# Mutating an antibody Fv against the copper chaperone CopZ

Target, CopZ from Aquabacterium commune: MLTLDSDMVSRFTVRNLHMNTHPKALAMNAPTQLTTHELQVKGMSCQHCVKAVTQAVLALDAQAQVGVDLPSGQVSVQTQLSREATAAAIADEGYTVVNP

Starting Fv, numbered sequentially along each chain: VH: DVQLQESGPSLVKPSQTLSLTCSVTGDPDSVKGLSWIRKFPGNRLEYMGYVDASDDTYYNPSLKSRISITRDTSKNQYYLDLNSVTTEDTATYYCANRSSGYWGQGTLVTVSA VL: DIVLTQSPATLSVTPGNSVSLSCRASQSVERLLHWYQQKSHESPRLLIKYATTLESGIPSRFSGSGSGTDFTLSINSVETEDFGMYFCQQKYSTPQTFGGGTKLEIK

Co-folded model of the target and the binder:
């Protein structure tokens, strides 16, 4: 299920964070595959919940892009994290991920 | 800021149901989900399950249909029921705030004839 | 179930010295690994979230590293209040599981 080549991502990401914060893939970057995960999340009722979900994902991938549609409970995460890790991070904040 | 306190019997006989209460004080609205964890003699920890703010539950398959975790929001209490206990269920039982990693003080339950 | 193996089982140290504690997972848990401290007659206290993130209120002498299957908790300049049990926990896959613990004791 993983979309990442872990040996390539680890080596380049550390150096690039020190020198350059642009998220754009460079030829020298490991082949970091960004995947969008569409998750259905129950229990989010307010913007504080949106912030908690967003920060939980960013704690694992600071370059992630998180979109939350609060009325529907849909969470869209563009990230190098696996779907499993993304869902687990959100669940760890006390929310149910229906389609992990 | 939030406090968790386990309560219930310290001694239960084999084949009975172990019933524990976790009482939440201080900031009960900050608890979005409540887990039960137990520590056996010899320091082995086992995650038992949780209930969240939507009343969705998770139970460790090792406990199968013996476990039930429920809550009463009007009392800020969470409950653990473990049916058909044996001496192997002797442990210290903890409740824990799922999202913060904060644990109660724990309560020792001995299962003995 | 994912098995977490902690080593050493017991680590004796003179206060002021530094130590490292190991947690190895039977399969990758990515970074979804937490570290706890439990002192005698106390409940576990969360030290490190997601392998590396220091929990609020935890002294900076604690740090975590690793990902995948190999994780380390480091304590620089151990203090007398640091003695006790240390557990790792994976939250990647259900059931969540804990390591068997490392006892940190005074040399």
């Amino acid at each position: 299920m993983l979309t990442l080549d872990s040996d390539m991502v680890s080596r380049f990401t550390v150096r690039n964070l020190h020198m350059n914060t642009h998220p754009k893939a460079l030829a020298m970057n490991a082949p970091t595959q960004l995947t969008t995960h569409e998750l259905q999340v129950k229990g989010m009722s307010c913007q504080h919940c949106v912030k908690a979900v967003t920060q939980a994902v960013l704690a694992l991938d600071a370059q992630a892009q998180v979109g939350v549609d609060l009325p529907s409970g849909q969470v869209s995460v563009q990230t190098q994290l696996s779907r499993e890790a993304t869902a687990a991070a959100i669940a760890d904040e006390g929310y149910t991920v229906v389609n992990p | 800021d939030v406090q968790l306190q386990e309560s219930g019997p310290s001694l239960v006989k084999p084949s009975q149901t172990l019933s524990l209460t976790c009482s939440v004080t201080g900031d009960p609205d900050s608890v979005k989900g409540l887990s039960w964890i137990r520590k056996f003699p010899g320091n082995r920890l086992e995650y038992m399950g949780y209930v969240d703010a939507s009343d969705d539950t998770y139970y460790n398959p090792s406990l199968k249909s013996r476990i039930s975790i429920t809550r009463d929001t009007s009392k800020n209490q969470y409950y653990l029921d473990l049916n058909s206990v044996t001496t192997e269920d002797t442990a210290t039982y903890y409740c824990a705030n799922r999202s913060s990693g904060y644990w109660g003080q724990g309560t020792l339950v001995t299962v003995s004839a | 179930d994912i098995v977490l193996t902690q080593s050493p089982a017991t680590l004796s140290v003179t206060p002021g010295n530094s130590v490292s504690l190991s947690c190895r997972a039977s399969q990758s848990v990515e970074r979804l690994l937490h570290w706890y401290q439990q002192k005698s007659h106390e409940s576990p206290r969360l030290l490190i979230k997601y392998a590396t993130t220091l929990e609020s209120g935890i002294p900076s002498r604690f740090s975590g590293s690793g990902s995948g299957t190999d994780f380390t908790l480091s304590i620089n300049s151990v203090e007398t209040e640091d003695f006790g049990m240390y557990f790792c926990q994976q939250k990647y896959s259900t059931p969540q599981t804990f390591g068997g613990g490392t006892k940190l004791e005074i040399k």

All structures and binding changes here are computational predictions, not experimental observations.

## Round 1: light-chain V29I and R31K

Problem: How do light-chain V29I and R31K, both in CDR-L1, affect the starting Fv?

Solution: The pair is predicted to bind more tightly and becomes the working design, the baseline for further mutations. Position 29 makes no lasting target contact either way, and K31 only grazes target L60, whose backbone R31 hydrogen-bonds. The gain may be indirect: heavy-chain R98 adds a salt bridge to target D92, and light-chain E30 a hydrogen bond to target S82's backbone.

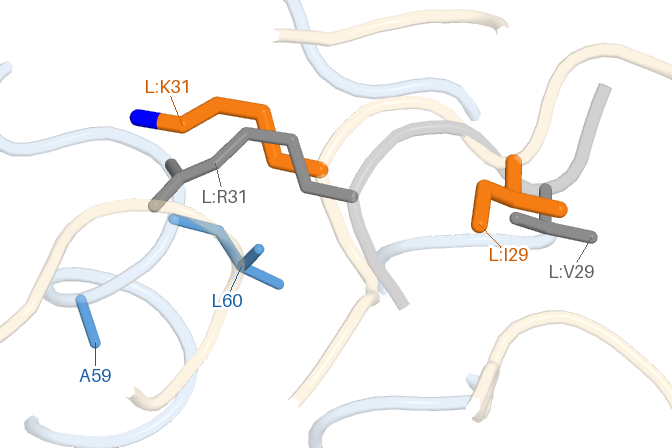
Light-chain V29I and R31K near target A59 and L60, with old side chains gray, new ones orange and target residues blue. In every panel, a dashed line is a polar contact in that particular model; the text counts only contacts that most of the models share.

## Round 2: heavy-chain R98K and light-chain L32Q

Problem: What follows from heavy-chain R98K in CDR-H3 with light-chain L32Q in CDR-L1?

Solution: Predicted affinity is much lower, and both are dropped. K98 keeps arginine's hydrogen bond to target A91's backbone but loses the D92 salt bridge. Polar Q32 trades packing against target L60 and A85 for a backbone hydrogen bond, plausibly a poor exchange on a nonpolar patch.

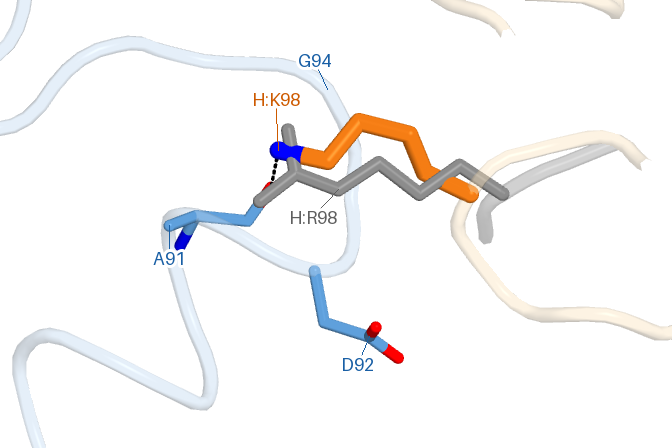
Heavy-chain R98K beside target A91, D92 and G94.

## Round 3: heavy-chain D52E and light-chain Y50F

Problem: How does heavy-chain D52E in CDR-H2 fare with light-chain Y50F in CDR-L2?

Solution: The predicted loss is large, so neither stays. E52 still hydrogen-bonds target T96, shifting its packing from G94 to Y95 and T96, while F50 adds target A89 to its A59 and L60 contacts. These contacts hardly explain the result, though both interactions gained in round 1 disappear.

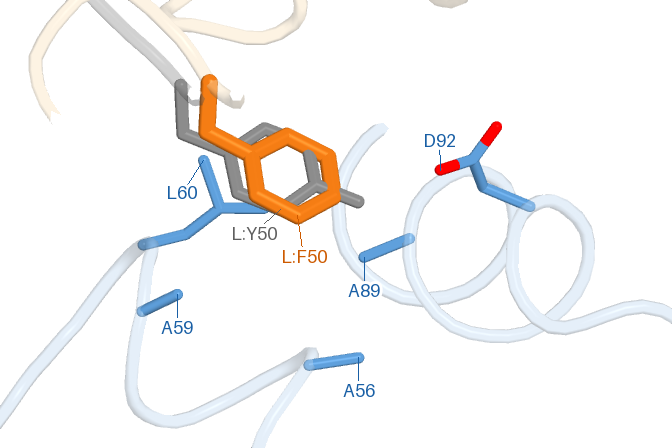
Light-chain Y50F among target A59, L60, A89 and D92.

## Round 4: light-chain Y50F and K91G

Problem: What if light-chain Y50F instead accompanies K91G in CDR-L3?

Solution: This variant is predicted to bind far more weakly and is discarded. The model cannot place it reliably, so its contacts are unknown. Glycine cannot replace lysine's salt bridge to target D92, a likely contributor.

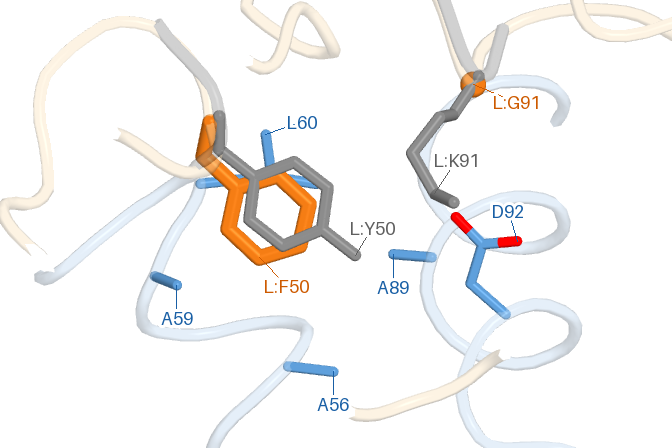
Light-chain Y50F and K91G, overlaid on the earlier design's pose, near target A59, L60 and D92.

## Round 5: light-chain Y92L

Problem: What does light-chain Y92L do in CDR-L3?

Solution: Predicted affinity increases, and Y92L joins the working design. Leucine rests against target E84 and A85 as tyrosine does, while neighboring light-chain S93 gains a hydrogen bond to E84. The smaller side chain may let the loop settle better against this helix.

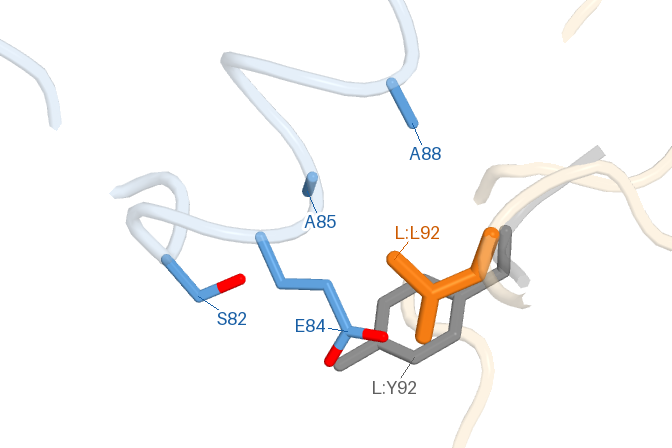
Light-chain Y92L beside target E84 and A85.

## Round 6: heavy-chain A53L and light-chain Y50F

Problem: How does heavy-chain A53L in CDR-H2 combine with light-chain Y50F?

Solution: Predicted affinity is about the same, and the working design stands. L53 keeps the backbone hydrogen bond to target G94 and adds packing on G94 and Y95. F50 still covers target A59 and L60, suggesting that the hydroxyl is dispensable here, although opposing effects could cancel.

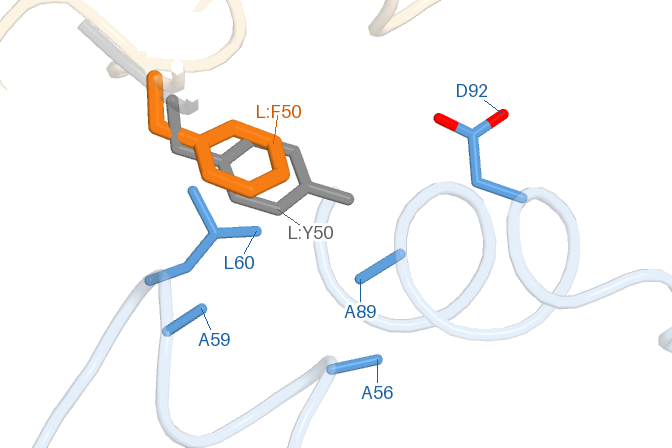
Light-chain Y50F near target A59, L60 and D92.

## Round 7: heavy-chain S99N

Problem: What comes of heavy-chain S99N in CDR-H3?

Solution: Predicted binding is essentially unchanged, so serine stays. Asparagine gains a hydrogen bond to target E93 but loses the backbone one to D92, apparently an even trade.

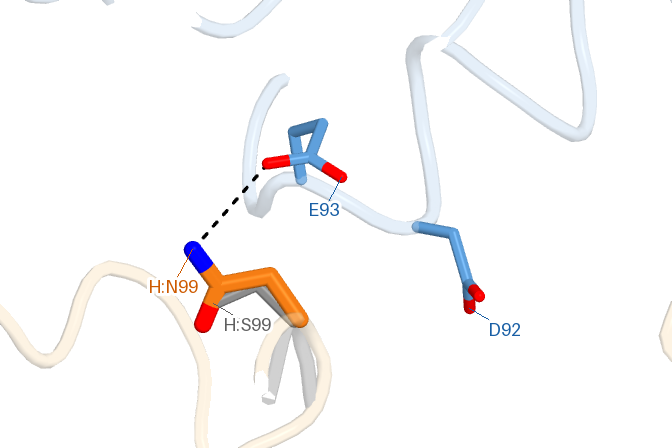
Heavy-chain S99N beside target D92 and E93.

## Round 8: heavy-chain S99E and light-chain Y50T

Problem: How do heavy-chain S99E and light-chain Y50T fare together?

Solution: Predicted affinity decreases sharply, and both are dropped. E99 loses the backbone hydrogen bond to target D92 and sets a negative charge beside E93, while the small T50 no longer reaches target A59. Either charge repulsion or lost packing could be responsible.

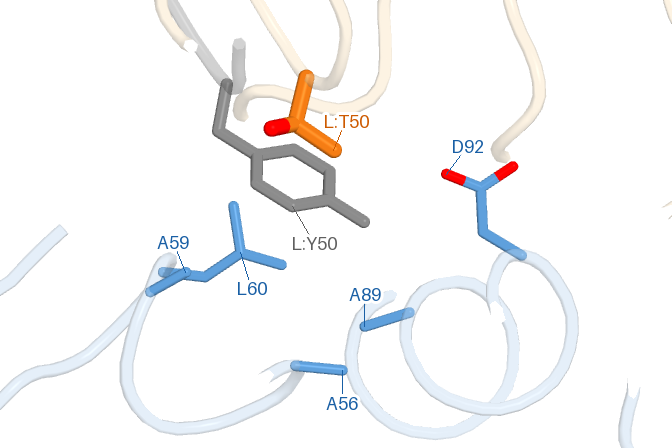
Light-chain Y50T near target A59 and L60.

## Round 9: light-chain E30Y and T53N

Problem: What follows from light-chain E30Y in CDR-L1 with T53N in CDR-L2?

Solution: The pair brings a predicted loss and is set aside. Y30 packs against target S82 and A85 and still hydrogen-bonds S82, but no longer its backbone. Position 53 only brushes target A59 either way. Heavy-chain R98 also loses its salt bridge to target D92.

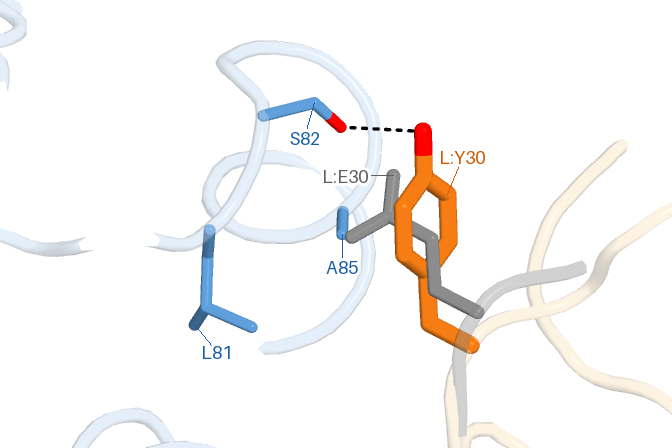
Light-chain E30Y beside target L81, S82 and A85.

## Round 10: light-chain Y50L and K91E

Problem: What happens with light-chain Y50L and K91E?

Solution: Predicted affinity is far lower, and neither is kept. No dependable pose emerges, but replacing target D92's positive partner with another acid probably turns attraction into repulsion. Y50L's share is unknown.

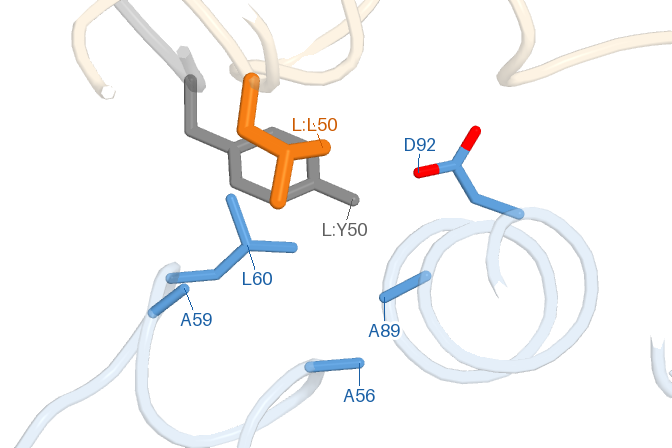
Light-chain Y50L near target A59, L60 and D92.

## Round 11: light-chain L32H

Problem: How does light-chain L32H fare alone?

Solution: It causes a large predicted loss, so leucine stays. Histidine hydrogen-bonds target A85's backbone but leaves L60, as glutamine does, and heavy-chain R98 and S99 lose their hold on target D92. A polar bond seems unable to replace leucine's hydrophobic fit.

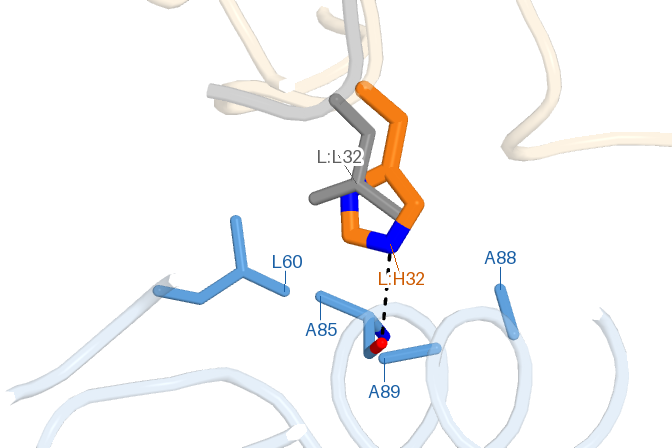
Light-chain L32H among target L60, A85 and A88.

## Round 12: light-chain E30Y

Problem: What does light-chain E30Y do without T53N?

Solution: It is predicted to bind more weakly and is not kept. Tyrosine again gains packing on target A85 and loses the hydrogen bond to S82's backbone. That shared loss suggests glutamate suits this loop better, though CDR-H2 also sheds contacts with target G94 and T96.

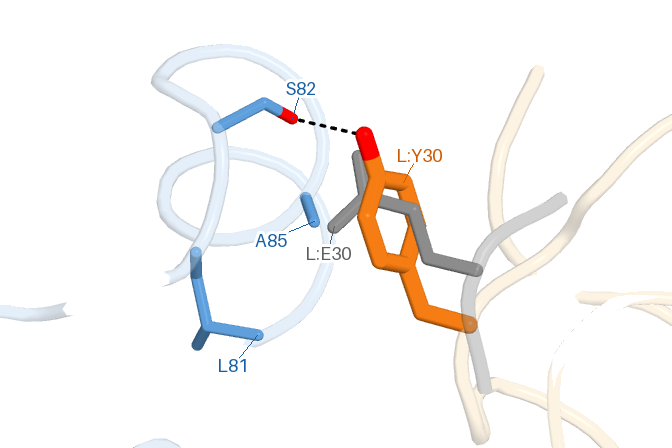
Light-chain E30Y near target S82 and A85.

## Round 13: light-chain K91F and L92N

Problem: What do light-chain K91F and L92N do together?

Solution: Predicted affinity decreases steeply, and both are discarded. F91 touches target D92 but cannot pair with its charge, while polar N92 comes away from target E84 and A85. A new hydrogen bond from light-chain H34 to target D92 apparently cannot compensate.

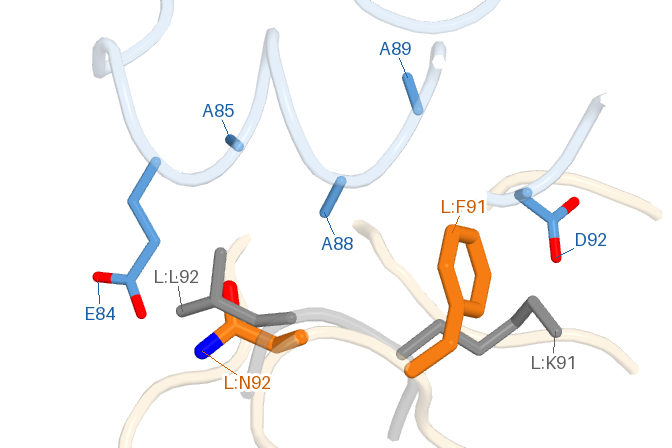
Light-chain K91F and L92N near target E84, A85 and D92.

## Round 14: heavy-chain R98F and light-chain Y50W

Problem: How does heavy-chain R98F combine with light-chain Y50W?

Solution: Predicted affinity holds roughly level, leaving the working design unchanged. F98 gives up the hydrogen bond to target A91 and the salt bridge to D92, packing on D92 and G94 instead. W50 covers target L60 and D92 rather than A59 and L60. Aromatic packing may offset the lost polar bonds.

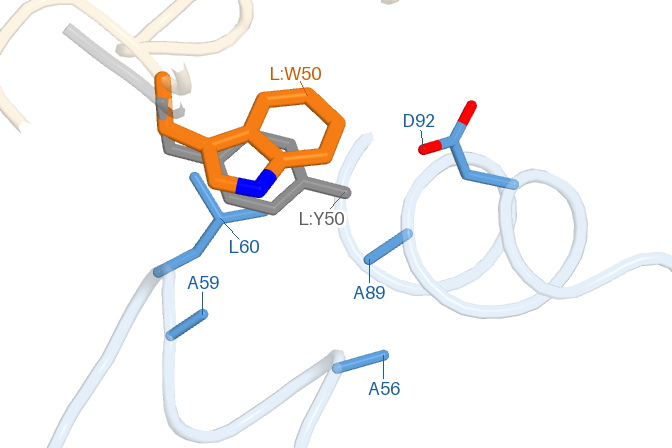
Light-chain Y50W near target A59, L60 and D92.

## Round 15: heavy-chain D56N and light-chain L32I

Problem: What comes of heavy-chain D56N in CDR-H2 with light-chain L32I?

Solution: The pair is predicted to bind much more weakly and is dropped. N56 exchanges the salt bridge to target K42 for a hydrogen bond and stops hydrogen-bonding T96. I32 still touches target L60 and A85, but its different branching may disturb neighbors: light-chain Y50 leaves target A59. The R98 salt bridge also breaks.

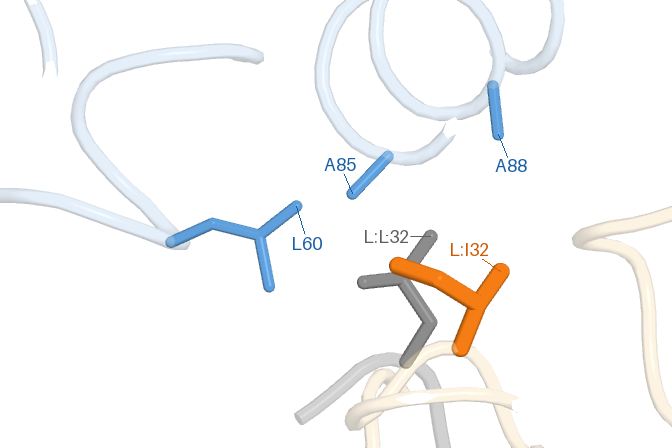
Light-chain L32I among target L60, A85 and A88.

## Round 16: heavy-chain D56A

Problem: What does heavy-chain D56A do alone?

Solution: There is no appreciable predicted change, and aspartate stays. Alanine loses both the salt bridge to target K42 and the hydrogen bond to T96, keeping only T96 packing. Those bonds seem to contribute little, which casts suspicion on L32I in round 15.

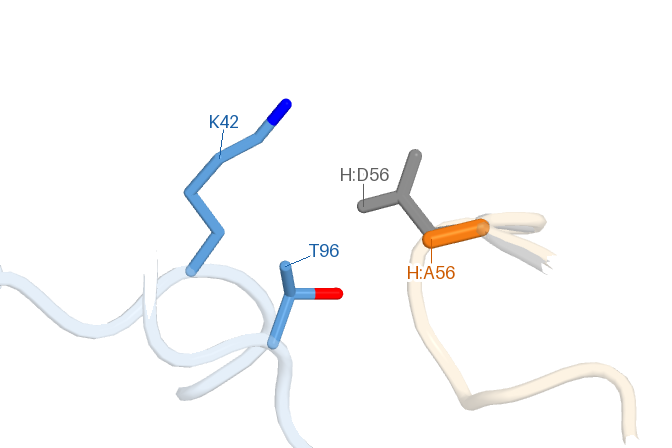
Heavy-chain D56A beside target K42 and T96.

## Round 17: light-chain L92I

Problem: How does light-chain L92I fare?

Solution: Predicted affinity is similar, and leucine remains. Isoleucine covers the same target residues, E84 and A85, although light-chain S93 loses its hydrogen bond to E84. Aliphatic packing therefore probably matters more than that bond.

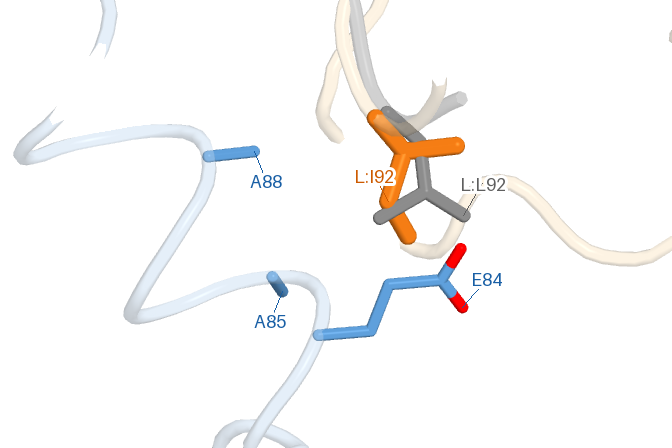
Light-chain L92I beside target E84, A85 and A88.

## Round 18: heavy-chain D52H and light-chain K91R

Problem: What follows from heavy-chain D52H with light-chain K91R?

Solution: The result is a predicted gain, and both enter the working design. H52 keeps the hydrogen bond to target T96, adds one to G94's backbone and extends its ring against Y95. R91 preserves the salt bridge to target D92. Heavy-chain S54 and light-chain Y50 gain hydrogen bonds to target T96 and D92, respectively. Neither mutation can be credited separately.

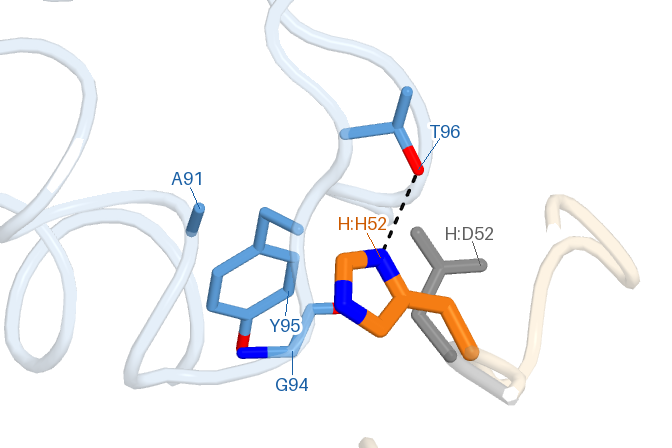
Heavy-chain D52H beside target G94, Y95 and T96.

## The resulting design

The best design carries heavy-chain D52H and light-chain V29I, R31K, K91R and Y92L. It is predicted to bind far more tightly than the starting Fv, with a confidently modelled interface.

Final sequence: VH: DVQLQESGPSLVKPSQTLSLTCSVTGDPDSVKGLSWIRKFPGNRLEYMGYVHASDDTYYNPSLKSRISITRDTSKNQYYLDLNSVTTEDTATYYCANRSSGYWGQGTLVTVSA VL: DIVLTQSPATLSVTPGNSVSLSCRASQSIEKLLHWYQQKSHESPRLLIKYATTLESGIPSRFSGSGSGTDFTLSINSVETEDFGMYFCQQRLSTPQTFGGGTKLEIK

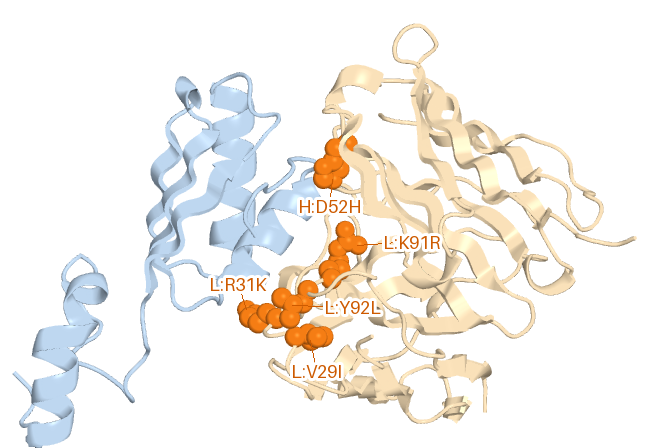
The final complex, with the target pale blue, the binder pale orange and the mutated side chains as orange spheres.

## What CopZ wants from a binder

The predictions favor a positive side chain at light-chain 91, facing target D92. Heavy-chain R98 also pairs with D92, though phenylalanine is tolerated there alongside light-chain Y50W.

Along the target's helices, they favor leucine at light-chain 32 against L60 and A85, an aromatic ring at light-chain 50 over L60, and leucine or isoleucine at light-chain 92 against E84 and A85. At the loops, they favor light-chain E30 for target S82 and, together with light-chain R91, heavy-chain H52 for target G94 to T96. Heavy-chain 56 tolerates alanine, and heavy-chain 99 asparagine.

They argue against replacing light-chain L32 or putting tyrosine at light-chain 30. On evidence from paired mutations only, they also disfavor removing the positive charge at light-chain 91, losing the ring at light-chain 50, and adding acids near target D92 and E93.